# Changing a minibinder against a Eubacteriales DNA-packaging protein

A tyrosine at the end of a helix marked the site on the target, a DNA-packaging protein from Eubacteriales. Around it lay loops bearing a leucine, a histidine, an asparagine and several charged side chains. The binder was a helical minibinder of 91 residues.

Target sequence, possibly a single domain: MLEKIKLSMRITHNKLDYDISANIDACLCDLTRVGVVTAEKENDPLIIKSAELYCKWQYNYDGGAERYERAYVALRDSLSLCGDYNAK

Starting binder sequence: SLSRRSRRRPTGPLDIAEDRLDRALERFNATARGDDGEEVTVESLKRAVREALVAVAEVQRVGASESPTARRRRFWARQGRMLRNALRSLN

Predicted complex (target, then binder):
Amino acid sequence: MLEKIKLSMRITHNKLDYDISANIDACLCDLTRVGVVTAEKENDPLIIKSAELYCKWQYNYDGGAERYERAYVALRDSLSLCGDYNAK
Amino acid sequence: SLSRRSRRRPTGPLDIAEDRLDRALERFNATARGDDGEEVTVESLKRAVREALVAVAEVQRVGASESPTARRRRFWARQGRMLRNALRSLN
Repeated sequence: MLEKIKLSMRITHNKLDYDISANIDACLCDLTRVGVVTAEKENDPLIIKSAELYCKWQYNYDGGAERYERAYVALRDSLSLCGDYNAK
Repeated sequence: SLSRRSRRRPTGPLDIAEDRLDRALERFNATARGDDGEEVTVESLKRAVREALVAVAEVQRVGASESPTARRRRFWARQGRMLRNALRSLN
């Protein structure tokens, strides 16, 4: 997952790897908080997309933090209602 | 004035401080990608992070004398935490 997020953010070095990984973990925690199942979904396209939006939100990527926040919240809340992704 | 009409005029010190924060975050992202033509180093990243942290402190200071929405306050606080975390990760 880390390398896919770095690719999306156009980061080609490892100097922020620890920080980006911490933000990915924070994203997965927030998904779990709202009832989204993330276990064994590291390669799931929508879980990866959630982490991408979350990280772009955190870093204000291209000045778009507000747009990325809205997109992240919308996807997160949609997954929480999707039978393939929720605990209930 | 026409200058006010030809570009978005800040409605006050808070809008100016927020614009400066947005630009500092943009510079951090450009630095992180290597878009500025400079080699990406721990030192260039630390410099960009420190400049953005100054902008966060300023917007929070200016915001203390205004009535910003909770959403704006949360954004500033989140950016501050992200930048402090980034700085720690760069050591």

Every structure here was predicted, and every binding outcome was inferred from those models rather than measured. Each variant was made from the parent sequence, meaning the best design up to that point, and compared with it. Residues belong to the binder unless marked as the target's.

Variant 1. The changes were arginine in place of Glu58, alanine in place of Pro68 and methionine in place of Gln79. Only Gln79, on helix 4, had a steady contact, a hydrogen bond to the backbone of target Gln58. Predicted affinity was greatly diminished versus the parent sequence. The binder could no longer be placed reliably on the target. Methionine lacks glutamine's hydrogen-bonding amide, which may have mattered, but the other changes could also have contributed.

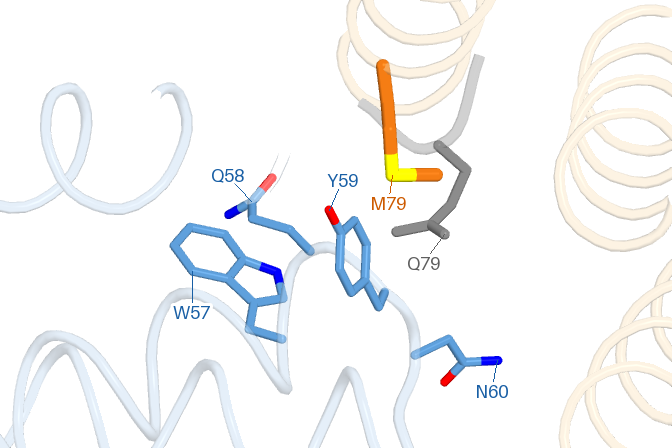
Methionine (orange) in place of Gln79 (gray), overlaid on the parent's pose, with target Trp57, Gln58, Tyr59 and Asn60 in blue. Dashes in these pictures mark polar contacts in a single prediction; a bond that most other predictions lack is treated as absent in the text.

Variant 2. Glutamine went in place of Leu45, a helix 3 residue that rested against target Lys15 and Leu16. This variant showed much poorer predicted binding. No dependable complex emerged, suggesting that a polar amide was a poor substitute for leucine against the target's leucine and the hydrocarbon stem of its lysine.

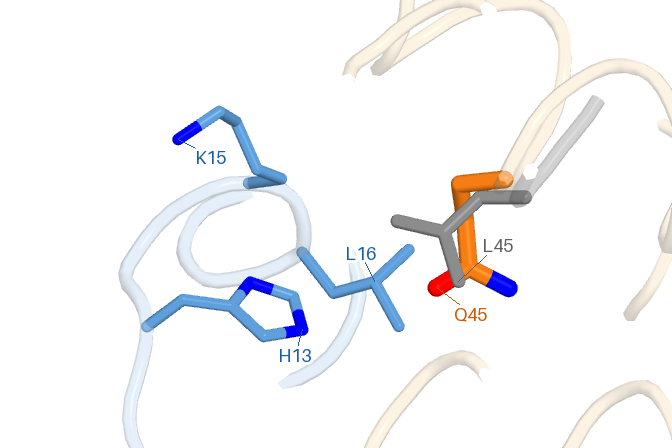
Glutamine in place of Leu45, with target His13, Lys15 and Leu16.

Variant 3. This variant had asparagine in place of Ser3, glutamate in place of Asp35 and serine in place of Thr69. Asp35, in a loop, had formed a salt bridge with target Arg10, while the others had no lasting contact. Under these changes, computed affinity went up, and all three were carried forward. Glu35 only grazed target Arg10, and Phe75, Gln79 and Ala86 loosened their contacts with target Ala65, Gln58 and Asp19, respectively. The contacts did not explain the gain.

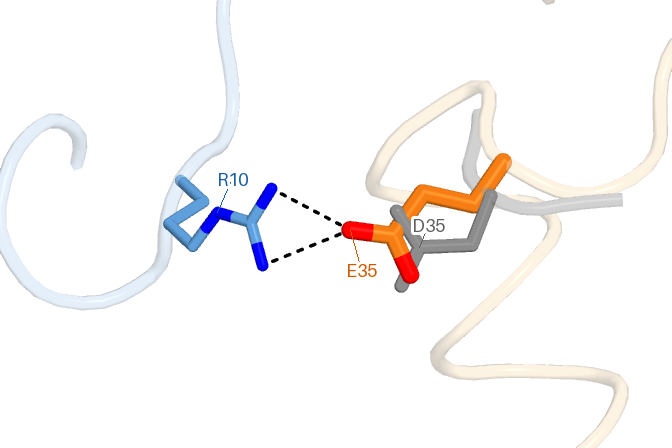
Glutamate in place of Asp35, with target Arg10.

Variant 4. Valine went in place of Arg33, alanine in place of Val40 and aspartate in place of Asn85. Arg33 had lain against target Arg10 despite their like charges, Val40 had leaned on target His13, and Asn85 had brushed target Asp19. The changes were predicted to leave the binder holding the target far less tightly. Those contacts largely survived, and Ala40 added a backbone hydrogen bond to target Lys15, although Ser89 left target Tyr18. Repulsion between Asp85 and target Asp19 was one possible cause, but no change was isolated.

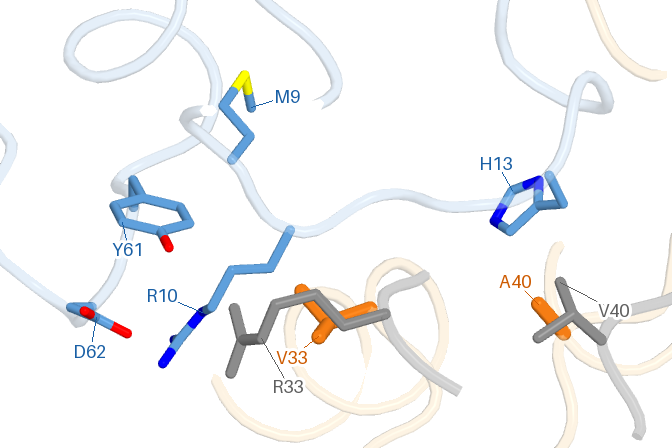
Valine in place of Arg33 and alanine in place of Val40, with target Arg10, His13, Tyr61 and Asp62.

Variant 5. Isoleucine went in place of Leu25, which sat on helix 2 against target Asn60. Where this change was made, modelled affinity climbed, and Ile25 joined the parent sequence. It met the same target residue. Isoleucine branches closer to the backbone than leucine, so the gain may have come from shape, with size and hydrophobicity nearly unaltered.

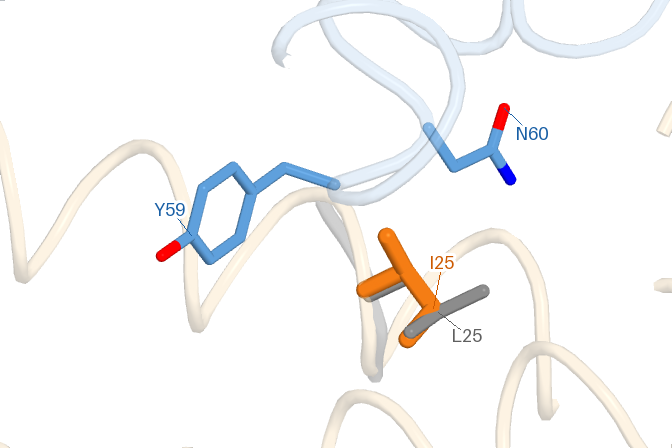
Isoleucine in place of Leu25, with target Tyr59 and Asn60.

Variant 6. Leucine went in place of Gln79, which by then only skimmed target Gln58 and Asn60. Predicted binding to the target was severely impaired, and the model gave no trustworthy bound arrangement. Both nonpolar replacements here, methionine in combination and leucine alone, had fared badly. This suggested that the polar rim of the site needed a partner capable of hydrogen bonding.

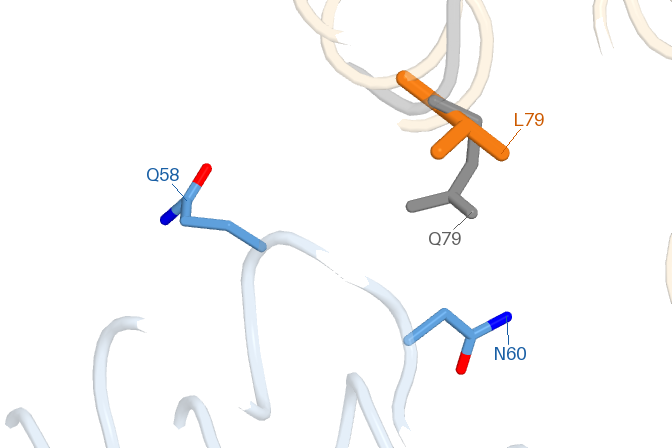
Leucine in place of Gln79, overlaid on the parent's pose, with target Gln58 and Asn60.

Variant 7. The changes were aspartate in place of Ser1, leucine in place of Phe28 and isoleucine in place of Val40. Ser1 had lightly touched target Asn60, Gly63, Ala65 and Glu66, Phe28 had pressed against target Tyr59, and Val40 against target His13. Computed affinity was sharply diminished relative to the parent sequence. The binder's position became uncertain. A lost aromatic ring, a bulkier loop residue or a new acid near target Glu66 could each have been responsible.

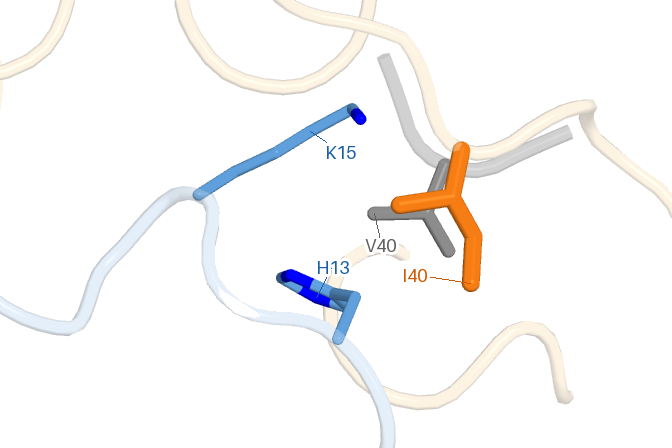
Isoleucine in place of Val40, with target His13 and Lys15.

Variant 8. Valine went in place of Ala86, a helix 4 residue in slight contact with target Asp19. The variant showed better predicted binding and became the parent sequence. Val86 lightly reached target Leu16, Asp19 and Tyr59, while Phe28 eased away from target Tyr59 and Val42 from target Lys15. The larger side chain probably began to fill a hydrophobic space between the target's leucine and tyrosine.

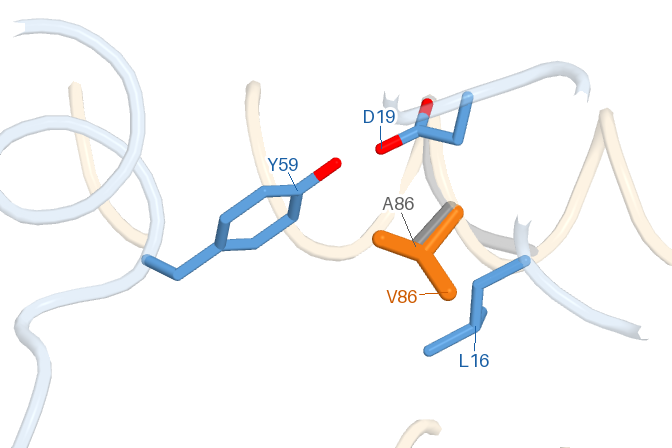
Valine in place of Ala86, with target Leu16, Asp19 and Tyr59.

Variant 9. Aspartate went in place of Val42, which just reached target Lys15 from helix 3. Under this change, predicted affinity held about steady, and the parent sequence kept valine. Asp42 formed a salt bridge with that lysine, but Asn29 lost a hydrogen bond to the backbone of target Asn60, and Ser89 drew back from target Asp19. These losses may have offset the bridge, and charge pairs exposed to water often add little.

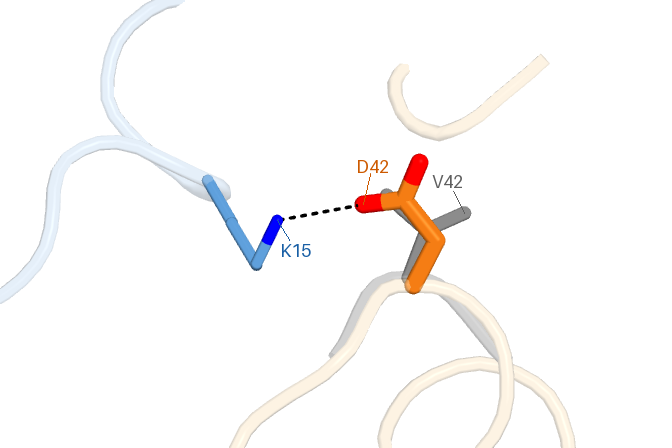
Aspartate in place of Val42, with target Lys15.

Variant 10. Leucine went in place of Phe28, this time alone. The ring, on helix 2, now made only glancing contact with target Tyr59. The change was expected to leave the binder attached much less tightly, and no convincing complex was found. So faint a contact hardly explained the loss, and the ring may instead have supported the binder's own helices. This change might also have been enough to account for variant 7.

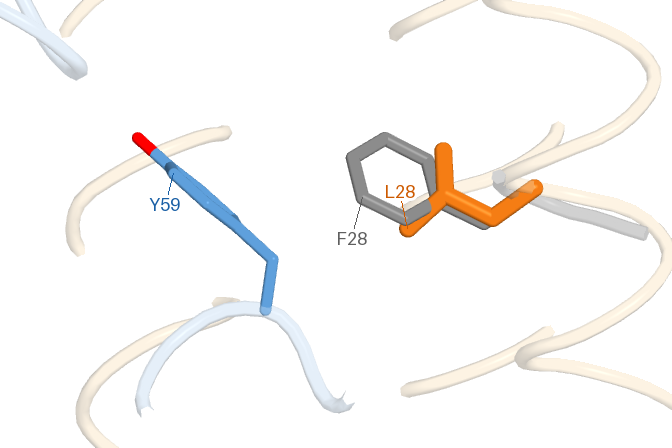
Leucine in place of Phe28, overlaid on the parent's pose, with target Tyr59.

Variant 11. Methionine went in place of Ala32, on helix 2, which had made a backbone hydrogen bond to target His13. With this change, the binder's computed affinity climbed, and Met32 was carried forward. It kept that bond and reached target Leu16, plausibly burying more hydrophobic surface. Elsewhere, Gln79 settled against target Asn60 and hydrogen-bonded to it, while Asn29 shifted its hydrogen bonding along the target backbone from Tyr59 and Asn60 to Asp62.

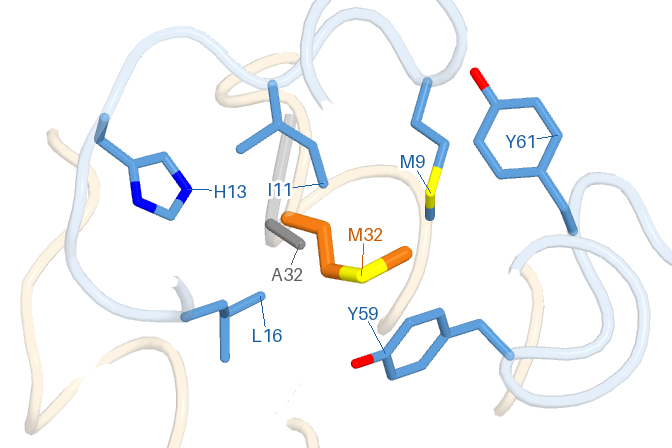
Methionine in place of Ala32, with target Ile11, His13, Leu16 and Tyr59.

Variant 12. Arginine went in place of Ser89, which lay against target Asp19 near the end of helix 4. Binding under this change was predicted to be badly impaired. Yet Arg89 made a salt bridge with that aspartate and contacted target Tyr18, and Met32 reached target Tyr59. The contacts gave no reason for the decline, a reminder that an attractive charge pair need not improve a design.

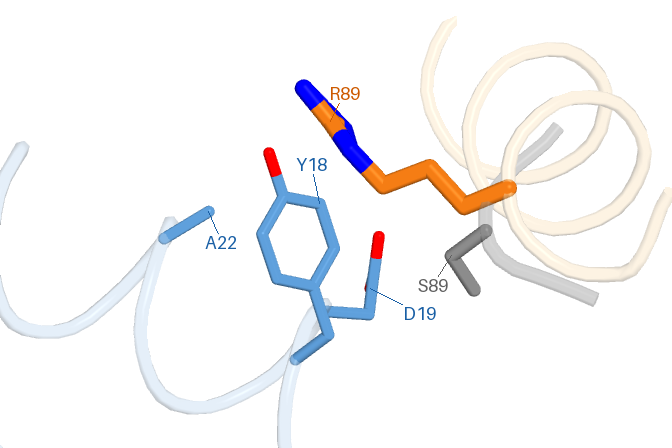
Arginine in place of Ser89, with target Tyr18, Asp19 and Ala22.

Variant 13. This variant had valine in place of Ile25, threonine in place of Met32 and glycine in place of Phe75. Ile25 had contacted target Asn60, Met32 had engaged target His13 and Leu16, and Phe75 had grazed target Asn60 and Ala65. Modelled affinity was diminished versus the parent sequence. Val25 and Thr32 kept their partners, with Thr32 adding target Ile11, but Gly75 had no steady contact. Among other shifts, Arg33 lost its packing against target Tyr61 and its salt bridge with target Asp62. Those losses, or glycine loosening helix 4, may have contributed.

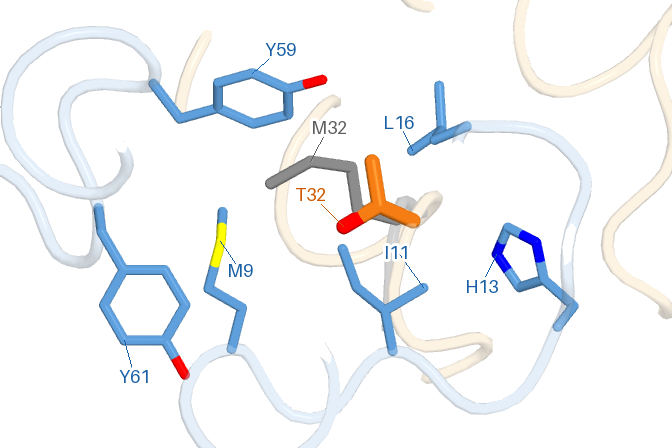
Threonine in place of Met32, with target Ile11, His13, Leu16 and Tyr61.

Variant 14. Methionine went in place of Arg33, tryptophan in place of Phe75 and alanine in place of Val86. Arg33 had lain against target Arg10 and Tyr61 and paired with target Asp62, Phe75 had brushed target Asn60 and Ala65, and Val86 had come to rest on target Tyr59. The variant showed poorer computed binding. Met33 kept the packing without the salt bridge, Trp75 made firmer contact, Ala86 fell short of target Tyr59, and Gln79 released target Asn60. The losses seemingly outweighed contacts gained here and elsewhere, though no single change could be blamed.

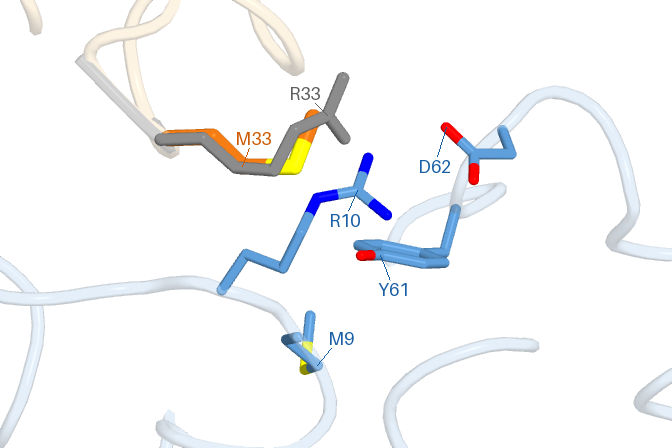
Methionine in place of Arg33, with target Met9, Arg10, Tyr61 and Asp62.

Variant 15. Methionine went in place of Ser1, which at this stage had no persistent contact with the target. Under this change, expected affinity held roughly steady, and serine was kept. Met1 found no partner either, consistent with a loose chain end outside the interface.

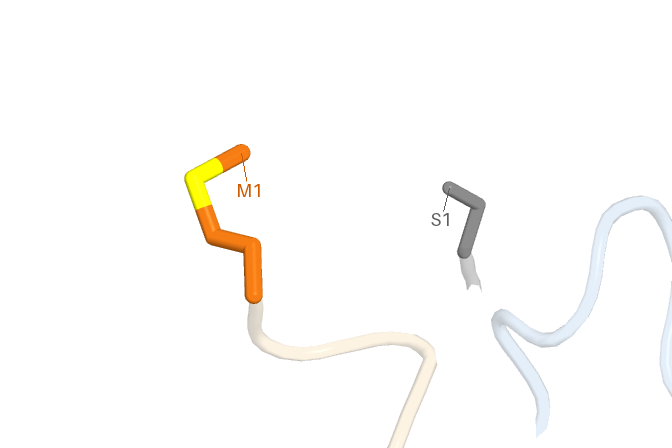
Methionine in place of Ser1, with the parent overlaid on the variant's pose and no target residue near enough to draw.

Variant 16. Lysine went in place of Val86, which sat against target Tyr59. According to the prediction, this left the binder gripping the target far less tightly. No reliable placement was obtained. Alanine and valine had both allowed a modelled complex, so a long, charged side chain probably fitted poorly into this largely hydrophobic space.

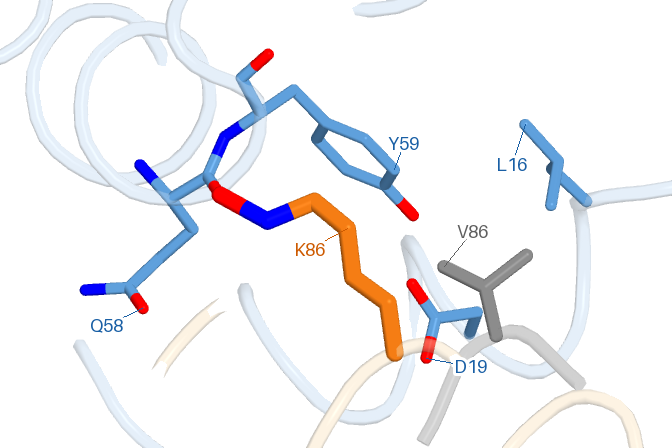
Lysine in place of Val86, with target Leu16, Asp19, Gln58 and Tyr59.

The best design overall was variant 11, predicted to bind far better than the start. It had accumulated Asn3, Ile25, Met32, Glu35, Ser69 and Val86.

Final binder sequence: SLNRRSRRRPTGPLDIAEDRLDRAIERFNATMRGEDGEEVTVESLKRAVREALVAVAEVQRVGASESPSARRRRFWARQGRMLRNVLRSLN

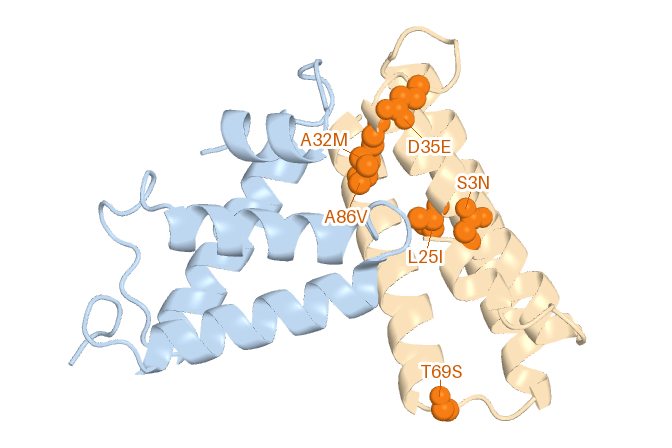
The final complex, with the target in pale blue, the binder in pale orange and side chains that differ from the start as orange spheres.

The predictions favored hydrophobic cover for target Leu16 and Tyr59, with Met32 and Leu45 on the leucine and Met82 and Val86 on the tyrosine. They also favored branched Ile25 and polar Gln79 at target Asn60, and aromatic Phe28 despite its slight contact. Around this center, the best model paired Arg33 with target Asp62, Glu35 with target Arg10 and Arg71 with target Glu66, although none of these was tested alone. Added salt bridges to target Lys15 or Asp19 brought no predicted benefit. The changes to avoid, by these predictions, were glutamine or lysine in the hydrophobic patch, leucine in place of Phe28 or Gln79, and a bulky arginine in place of the small Ser89.